How does a small protein grip a surface whose charge changes from one side to the other? This site on the phosphohistidine phosphatase of Candidatus Marinarcus aquaticus has a basic region, several acidic side chains and exposed nonpolar patches, and a 71-residue minibinder has to suit them all at once. Nothing here was measured in a lab: the structures are predictions, and each effect is judged from the computed interface.

Target sequence: MMLELFLIRHAKSSWKDLTLDDFERPLNKRGKYSALFMSEKLLKKAAIPDMILCSPAKRAKATSKPFCKTLKVSNIHFDPLIYEASMHDLYTMIKQISPSHKKVFLIGHNPELNALAYELVQHQENIPTCGIVHIQFHTQLWENVTQECAKKVNFYFPKQYNDFFDYF

Starting binder: DDDDDDDYIDNPLAYLRRVLRKIIKAEVAIEREARSRRFDPETYGMLLRDYAYLVGVYNRALARYLYDLAR

Folding the sequences together gives this model.
């Protein structure tokens, strides 16, 4: 039996209002569309999580909404530690996930998502906004996840798909 | 275009400050683990890699920022 982790970078944010605190920056129009688009791609793959861990930053919360709606997931937790995390903070958080959750989405920020993907599965490519790194761990307990039992299943991002551009 | 890549592009100083805060936090975590009576070499190694990665991110962004100002 395997555990699955989807590392998801929040969708594209707006810089229209430079007076906003970073925590309060919203998604731009492209970002709102990207989140819906990618949630539908995950639905087609039957990638339905047992739990979503999400940064409480406005842009990450907004990214999570289409994922929750499209995938019919109500088990979402907003953890402020994700907003200020380094890679090690995220790694520690993942090890604390209950073993009752087998498929987990983590919606967060760069550069720490890039670093975590590199640490766990040697993923060197930048994770663009609304990009998703799908990782499987060959273990039954989150406390036992390490790079040694990790495998990258796939890497998805909006610009990878030709039909993403149909809406511009 | 890769506006996707970056909080840096639109507000480089805010980006640099955010990364610097993470670096300082990482230094504290390294010091705490180094002095721990329950020292864990695996944890210590990961903390060092985390720190080194963040320093690399900061230095590249700072160099880019300074180069752009000089133009």
């Amino acid at each position: 039996m395997m555990l699955e982790l989807f590392l998801i970078r929040h969708a594209k944010s707006s810089w229209k209002d430079l007076t906003l605190d970073d925590f309060e920056r919203p998604l731009n129009k492209r970002g709102k569309y990207s989140a819906l688009f990618m949630s539908e791609k995950l639905l087609k793959k039957a990638a339905i999580p047992d739990m979503i861990l999400c940064s409480p930053a406005k842009r990450a919360k907004a990214t999570s909404k289409p994922f929750c709606k499209t995938l019919k997931v109500s088990n979402i937790h907003f953890d402020p530690l994700i907003y200020e995390a380094s890679m090690h903070d995220l790694y520690t958080m993942i090890k604390q996930i209950s073993p009752s959750h087998k498929k987990v989405f983590l919606i967060g920020h760069n550069p720490e998502l890039n670093a975590l993907a590199y640490e766990l599965v040697q993923h060197q490519e930048n994770i663009p906004t609304c990009g998703i790194v799908h990782i499987q761990f060959h273990t039954q307990l989150w406390e036992n996840v390490t790079q040694e039992c990790a495998k990258k299943v796939n890497f998805y991002f909006p610009k990878q798909y030709n039909d993403f551009f149909d809406y511009f | 275009d890769d506006d996707d890549d970056d909080d840096y592009i639109d507000n480089p100083l805010a980006y640099l400050r955010r990364v610097l805060r993470k670096i300082i936090k990482a230094e504290v975590a390294i010091e705490r683990e180094a002095r721990s009576r329950r020292f864990d070499p695996e944890t210590y190694g990961m903390l060092l890699r985390d720190y080194a990665y963040l320093v690399g991110v900061y230095n590249r962004a700072l160099a880019r920022y300074l180069y752009d100002l000089a133009r």

Target residues are marked as such, and all others are the binder's. At the start, the binder's acidic N-terminal stretch meets target R9, K12 and R25. On helix 2, R21, K22 and K25 pair with target E84, E112 and D89. Helix 3 lies across target M87, H88 and P111.

Step 1. What does M46->K + L47->S + D50->V do to helix 3?

Result: Predicted affinity falls sharply. M46 originally nestles against target M87, H88, Y91 and E119, L47 touches target H88, and D50 hydrogen-bonds to target S86 and the neighbouring backbone. The mutant cannot be placed reliably. Removing nonpolar packing and polar anchoring together is a plausible cause.

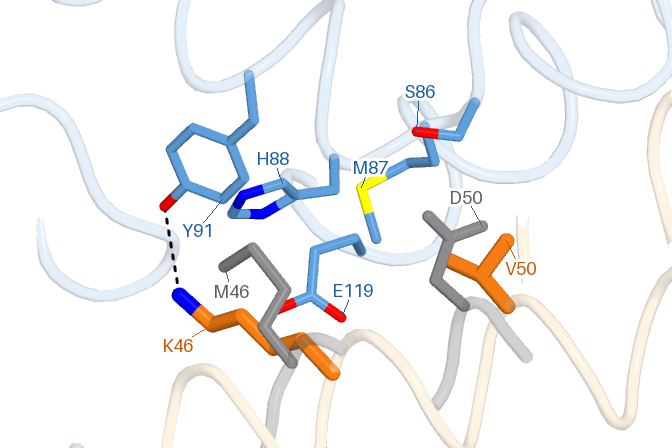
M46->K and D50->V beside target S86, M87, H88, Y91 and E119, with old side chains gray, new ones orange and target residues blue. Here and below, any dashes link polar atoms that lie close in one sampled model; some don't hold up in repeat predictions, and the text doesn't count them.

Step 2. How does R49->N, also on helix 3, fare?

Result: This is expected to be a weaker binder than the start. R49 forms a salt bridge with target E119, while the shorter, neutral asparagine finds no lasting partner.

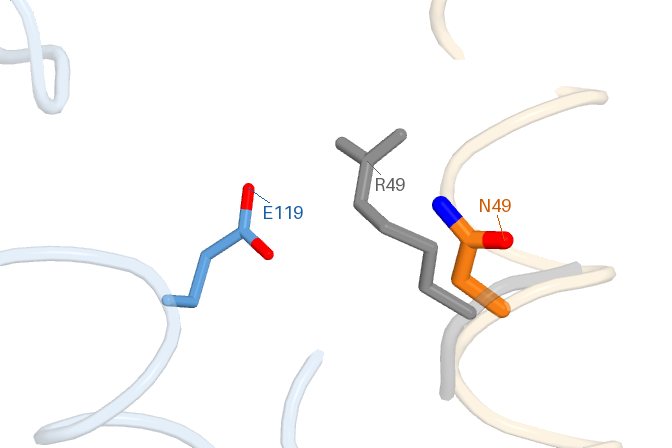
R49->N beside target E119.

Step 3. What about R49->E?

Result: Predicted affinity falls steeply. The bridge to target E119 is again missing, and bringing an acid near another acid probably adds repulsion.

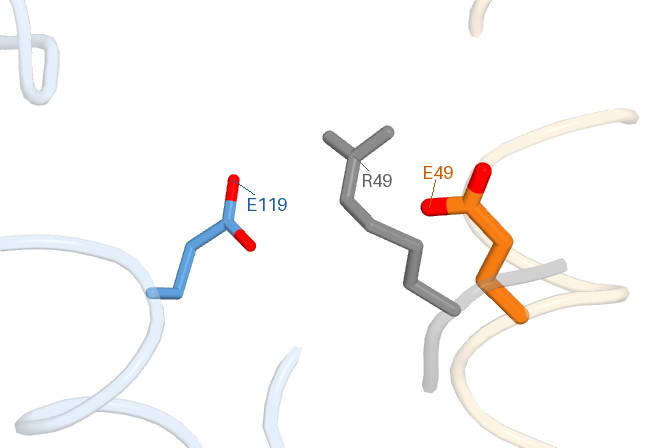
R49->E beside target E119.

Step 4. What comes of D5->S + K25->L + M46->F?

Result: A much weaker binder is expected. Loop residue 5 loses its backbone hydrogen bond to target R9, and position 25 loses its salt bridge to target D89. Phenylalanine keeps methionine's packing partners, so the polar losses are the more visible suspects.

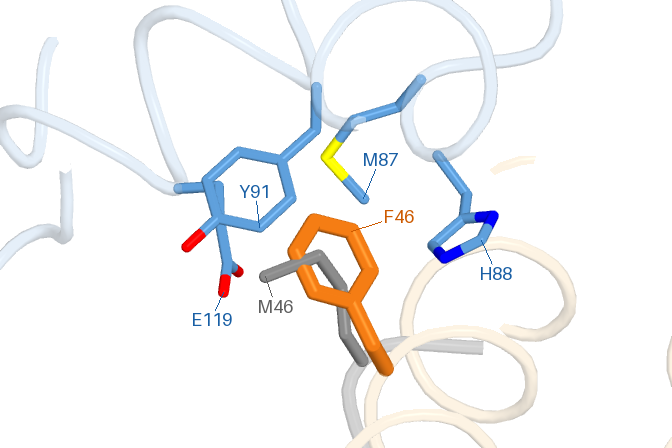
M46->F among target M87, H88, Y91 and E119.

Step 5. Does R21->H on helix 2 make a difference?

Result: Predicted affinity holds about level, and the start remains the running best. The bridge to target E84 disappears, along with some polar contacts of K25 and D50. New contacts may compensate: D7 with target W15, T43 with target H88, and Y53 with target N114.

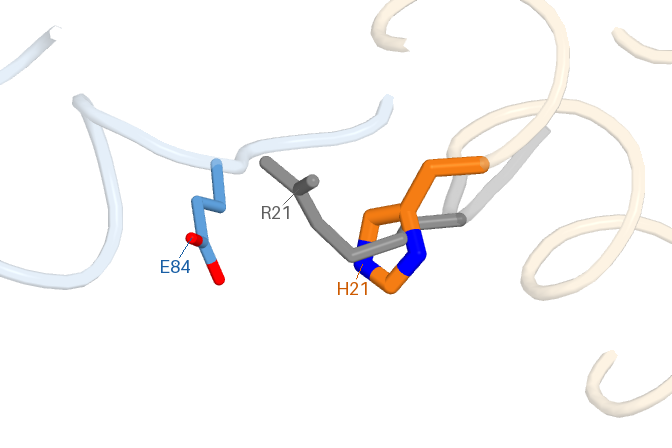
R21->H beside target E84.

Step 6. What happens with A29->K, further along helix 2?

Result: Predicted affinity rises, making this the running best. Alanine has no steady contact, whereas the long, positive lysine reaches target D89. K25 gives up its own bridge to that acid, which suggests that position 29 is better placed to serve it.

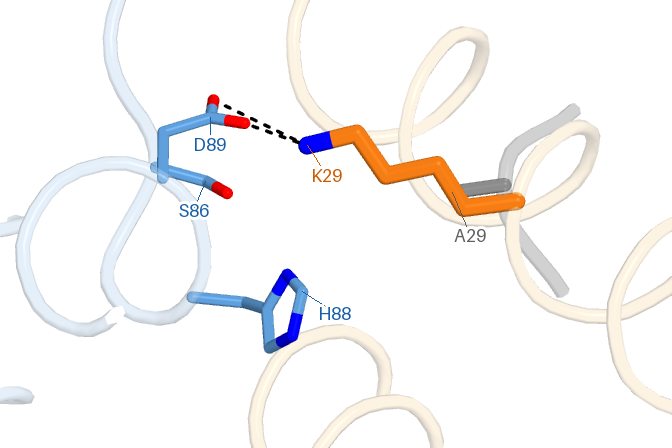
A29->K near target S86, H88 and D89.

Step 7. With K29 in place, how does D1->S + D3->E + Y53->V do?

Result: Predicted affinity falls a long way. In the running best, loop residue D3 pairs with target R30 and K159. Glutamate fails to hold either despite its matching charge, though S1 gains a backbone hydrogen bond to target K159. On helix 3, Y53 covers target P111 and A115, while the smaller valine only grazes the latter. Either loss could matter.

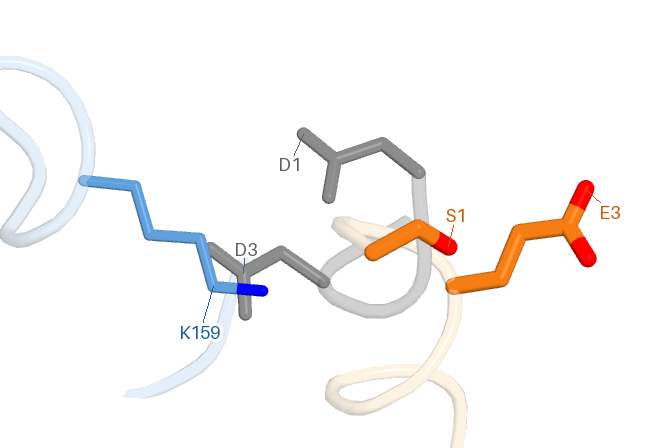
D3->E and D1->S near target K159, with the old binder overlaid on the new pose.

Step 8. What is the effect of D3->S + Y8->F + M46->L?

Result: The design is expected to be a stronger binder, and all three mutations carry forward. Serine surrenders the bridges of D3, so those appear dispensable. Position 8 on helix 1 has no steady contact either way, and leucine fills the same patch as methionine. Elsewhere, D6 gains a hydrogen bond to target T129, and V19 and K22 settle against target P111 as Y53 leaves it. That rearrangement may explain the gain, but no single mutation can claim it.

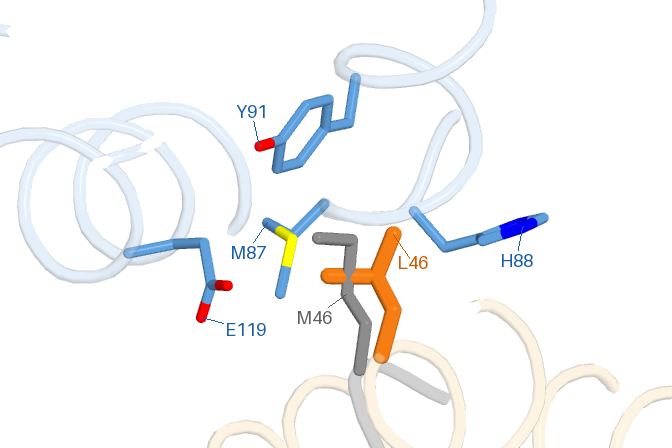
M46->L among target M87, H88, Y91 and E119.

Step 9. Where does D5->E + K25->A + R49->L lead?

Result: Predicted affinity falls heavily. In the running best, D5 pairs with target R9, K25 with target E84 and R49 with target E119, and none of the replacements keeps its bridge. D4 takes over at target R9, apparently without making up the difference.

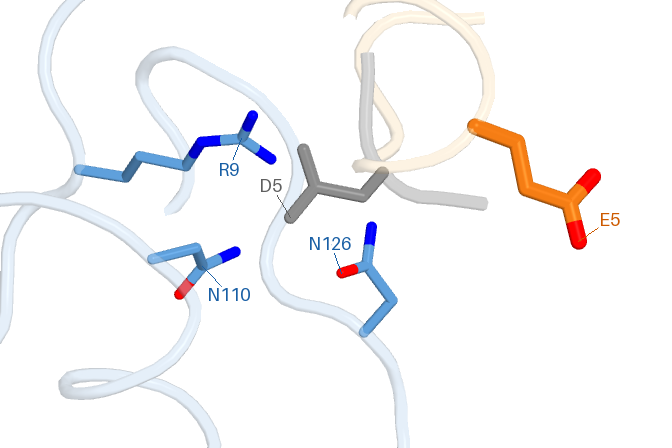
D5->E near target R9, N110 and N126.

Step 10. How about Y15->F + R49->I + D50->N?

Result: This is expected to be a far weaker binder. Isoleucine trades the bridge to target E119 for packing against target M87. Asparagine retains the hydrogen bond to the backbone of target M87 but drops those to target S86 and H88. Y15 on helix 2 has only a glancing contact to lose, so the lost charges on helix 3 seem the likelier cause.

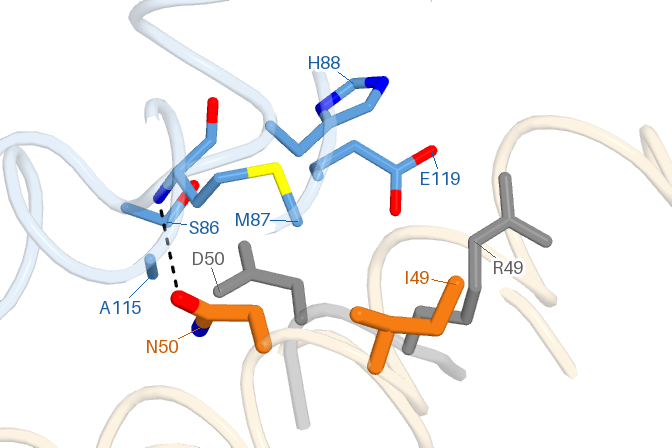
D50->N and R49->I near target S86, M87, H88, A115 and E119.

Step 11. What follows from S3->D + K29->A + L46->M?

Result: Predicted affinity falls. These mutations restore starting residues, and the binder shifts on the target. Methionine keeps leucine's partners, but alanine leaves target D89 to K25, and the links from D5 to target R9 and D6 to target T129 are lost. This fits the benefit of K29 in step 6 without isolating it.

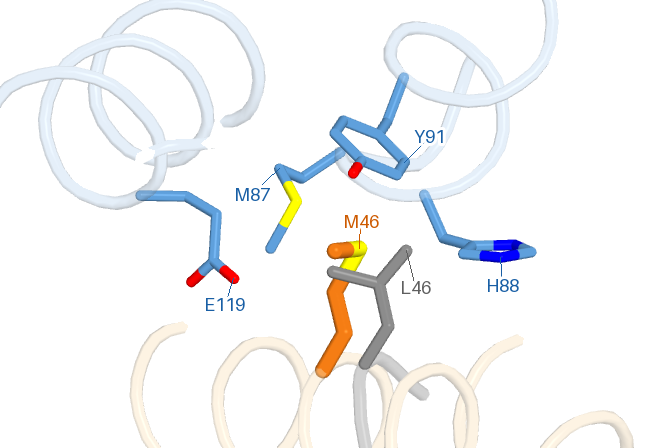
L46->M among target M87, H88, Y91 and E119.

Step 12. What does D2->Q + D6->E + L54->T bring?

Result: Predicted affinity rises, and this becomes the running best. In the loop, Q2 hydrogen-bonds to target N114, where aspartate had no stable partner. On helix 1, E6 keeps the contact with target T129 and adds a hydrogen bond to its backbone and a salt bridge to target K12, probably thanks to its extra methylene. T54 on helix 3 gives up only faint contacts. The new polar links plausibly drive the gain, though their shares are unknown.

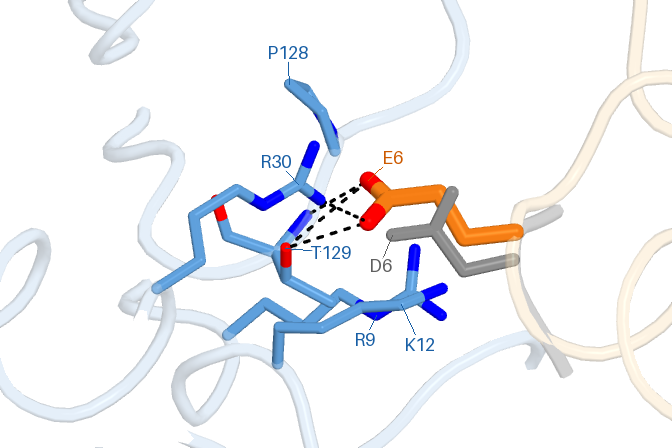
D6->E near target R9, K12, R30, P128 and T129.

Step 13. How does the design respond to E6->R + R18->Q + L46->G?

Result: A far weaker binder is expected, with no dependable docking arrangement. Arginine puts a positive charge where E6 paired with target K12. Glutamine replaces a helix 2 residue that hydrogen-bonds to the backbone of target N110. Glycine removes the packing side chain at 46 and may loosen helix 3. Any of these could contribute.

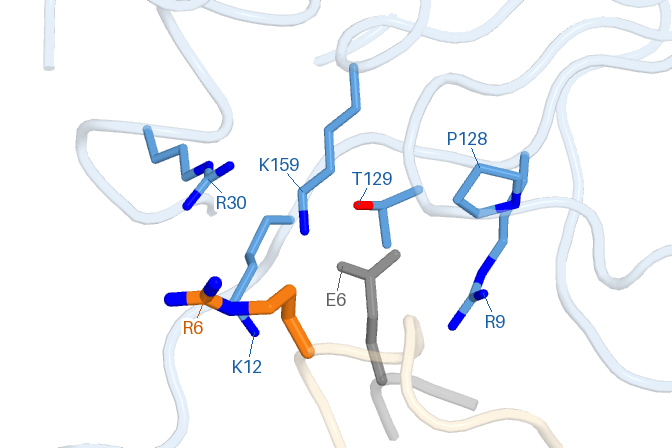
E6->R near target R9, K12, R30, P128, T129 and K159.

Step 14. What happens with D10->V + R18->E + V57->I?

Result: Predicted affinity falls. Valine on helix 1 still rests against target W15, but lacks the hydrogen bond D10 makes there and its bridge to target K12. E18 sits close to target E84, where like charges probably repel. On helix 3, isoleucine preserves the contact with target P111.

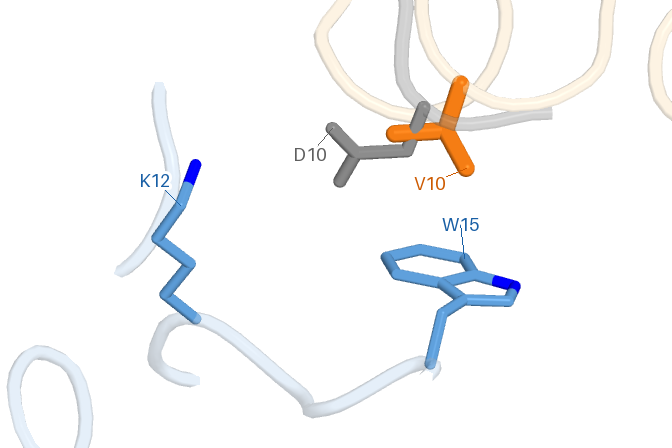
D10->V beside target K12 and W15.

Step 15. What comes of D7->A + K29->H + Y53->D?

Result: Predicted affinity falls sharply, and no convincing complex emerges. Alanine cannot replace the bridge from D7 to target R9. Histidine, shorter and mostly neutral, is probably a poor substitute for K29 at target S86 and D89. Aspartate puts a small acid where Y53 lies against target N114, A115 and Y118. The individual costs cannot be separated.

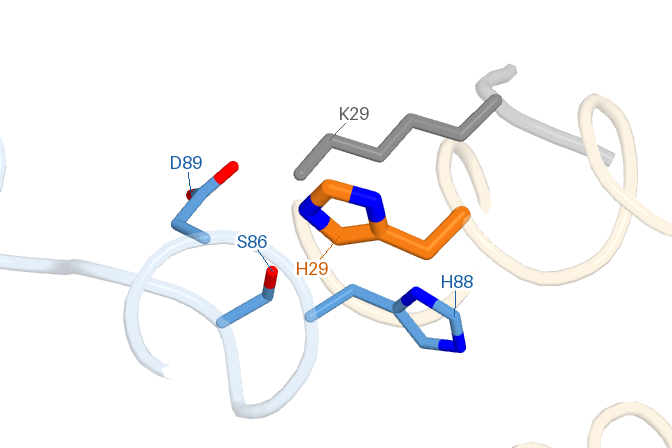
K29->H near target S86, H88 and D89.

Step 16. How does V19->L on helix 2 fare?

Result: Predicted affinity is essentially unchanged, and valine stays. Both nonpolar side chains lean on target P111. V57 loses its contact with that proline, so the larger leucine may simply redistribute the packing.

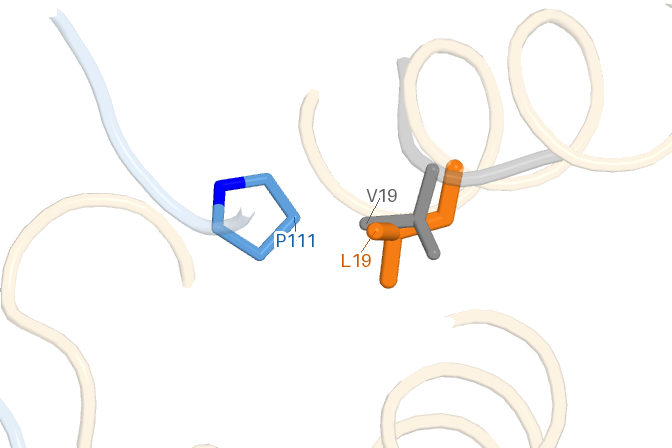
V19->L beside target P111.

Step 17. What does D1->N do at the N-terminus?

Result: The binder is expected to be about as strong, and the mutation is not kept. D1 only brushes target N126, and asparagine makes no lasting contact, so this charge seems to contribute little.

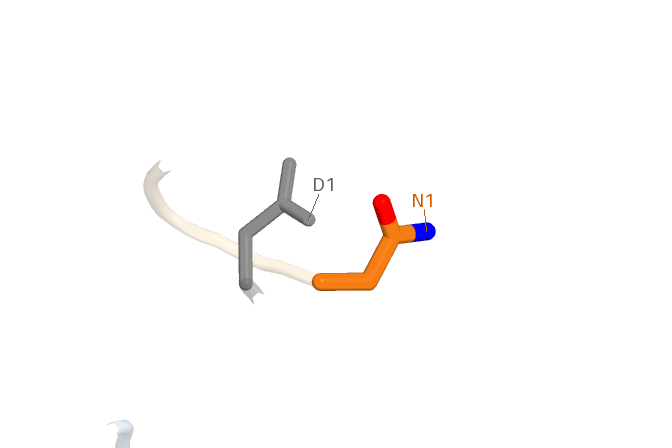
D1->N, with no target residue close enough to draw.

Step 18. What is the effect of D1->R?

Result: Predicted affinity again stays about level, and the running best stands. Arginine also finds no steady partner. Tolerance of negative, neutral and positive side chains suggests a terminus facing mostly solvent.

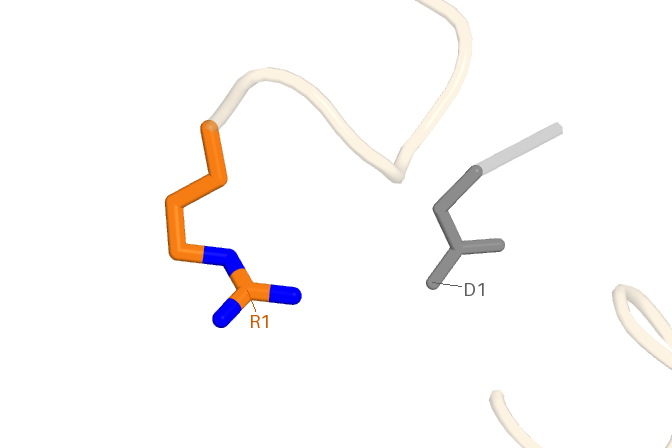
D1->R, with the old binder overlaid on the new pose and no target residue close enough to draw.

The best design overall comes from step 12 and is expected to be a much stronger binder than the start. It carries D2->Q + D3->S + D6->E + Y8->F + A29->K + M46->L + L54->T.

Final binder: DQSDDEDFIDNPLAYLRRVLRKIIKAEVKIEREARSRRFDPETYGLLLRDYAYTVGVYNRALARYLYDLAR

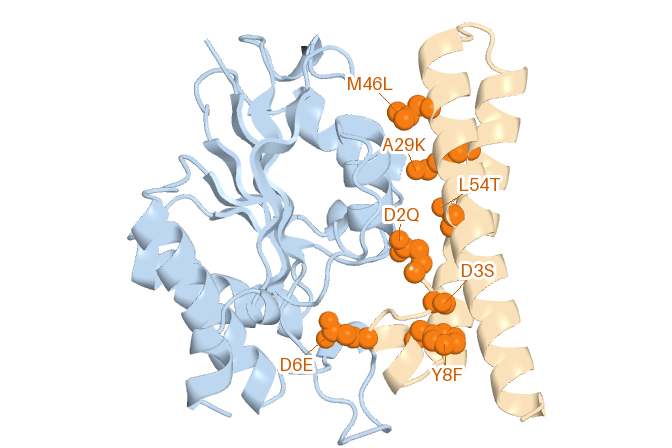
The final complex, with the target pale blue, the binder pale orange and side chains that differ from the start as orange spheres.

The predictions favor matching charge region by region. Acids at 5, 6, 7 and 10 face target R9 and K12, and length seems to matter: aspartate at 5 and glutamate at 6 make bridges that the alternative acid does not. Long basic side chains suit the target's acids. The clearest evidence, from single mutations, supports K29 at target D89 and R49 at target E119. K22 and K25 add further pairing, while positions 1 and 21 tolerate the changes tried.

Around those charges, the favored design has leucine at 46 against target M87, H88 and Y91, aspartate at 50 to accept backbone hydrogen bonds, tyrosine at 53 over target A115, and aliphatic side chains at 19 and 57 on target P111. Most of that evidence comes from combined mutations, so it is less certain. The predictions argue against placing like charges together, exchanging the central salt bridges for nonpolar contacts, and stripping the packing side chains from helix 3.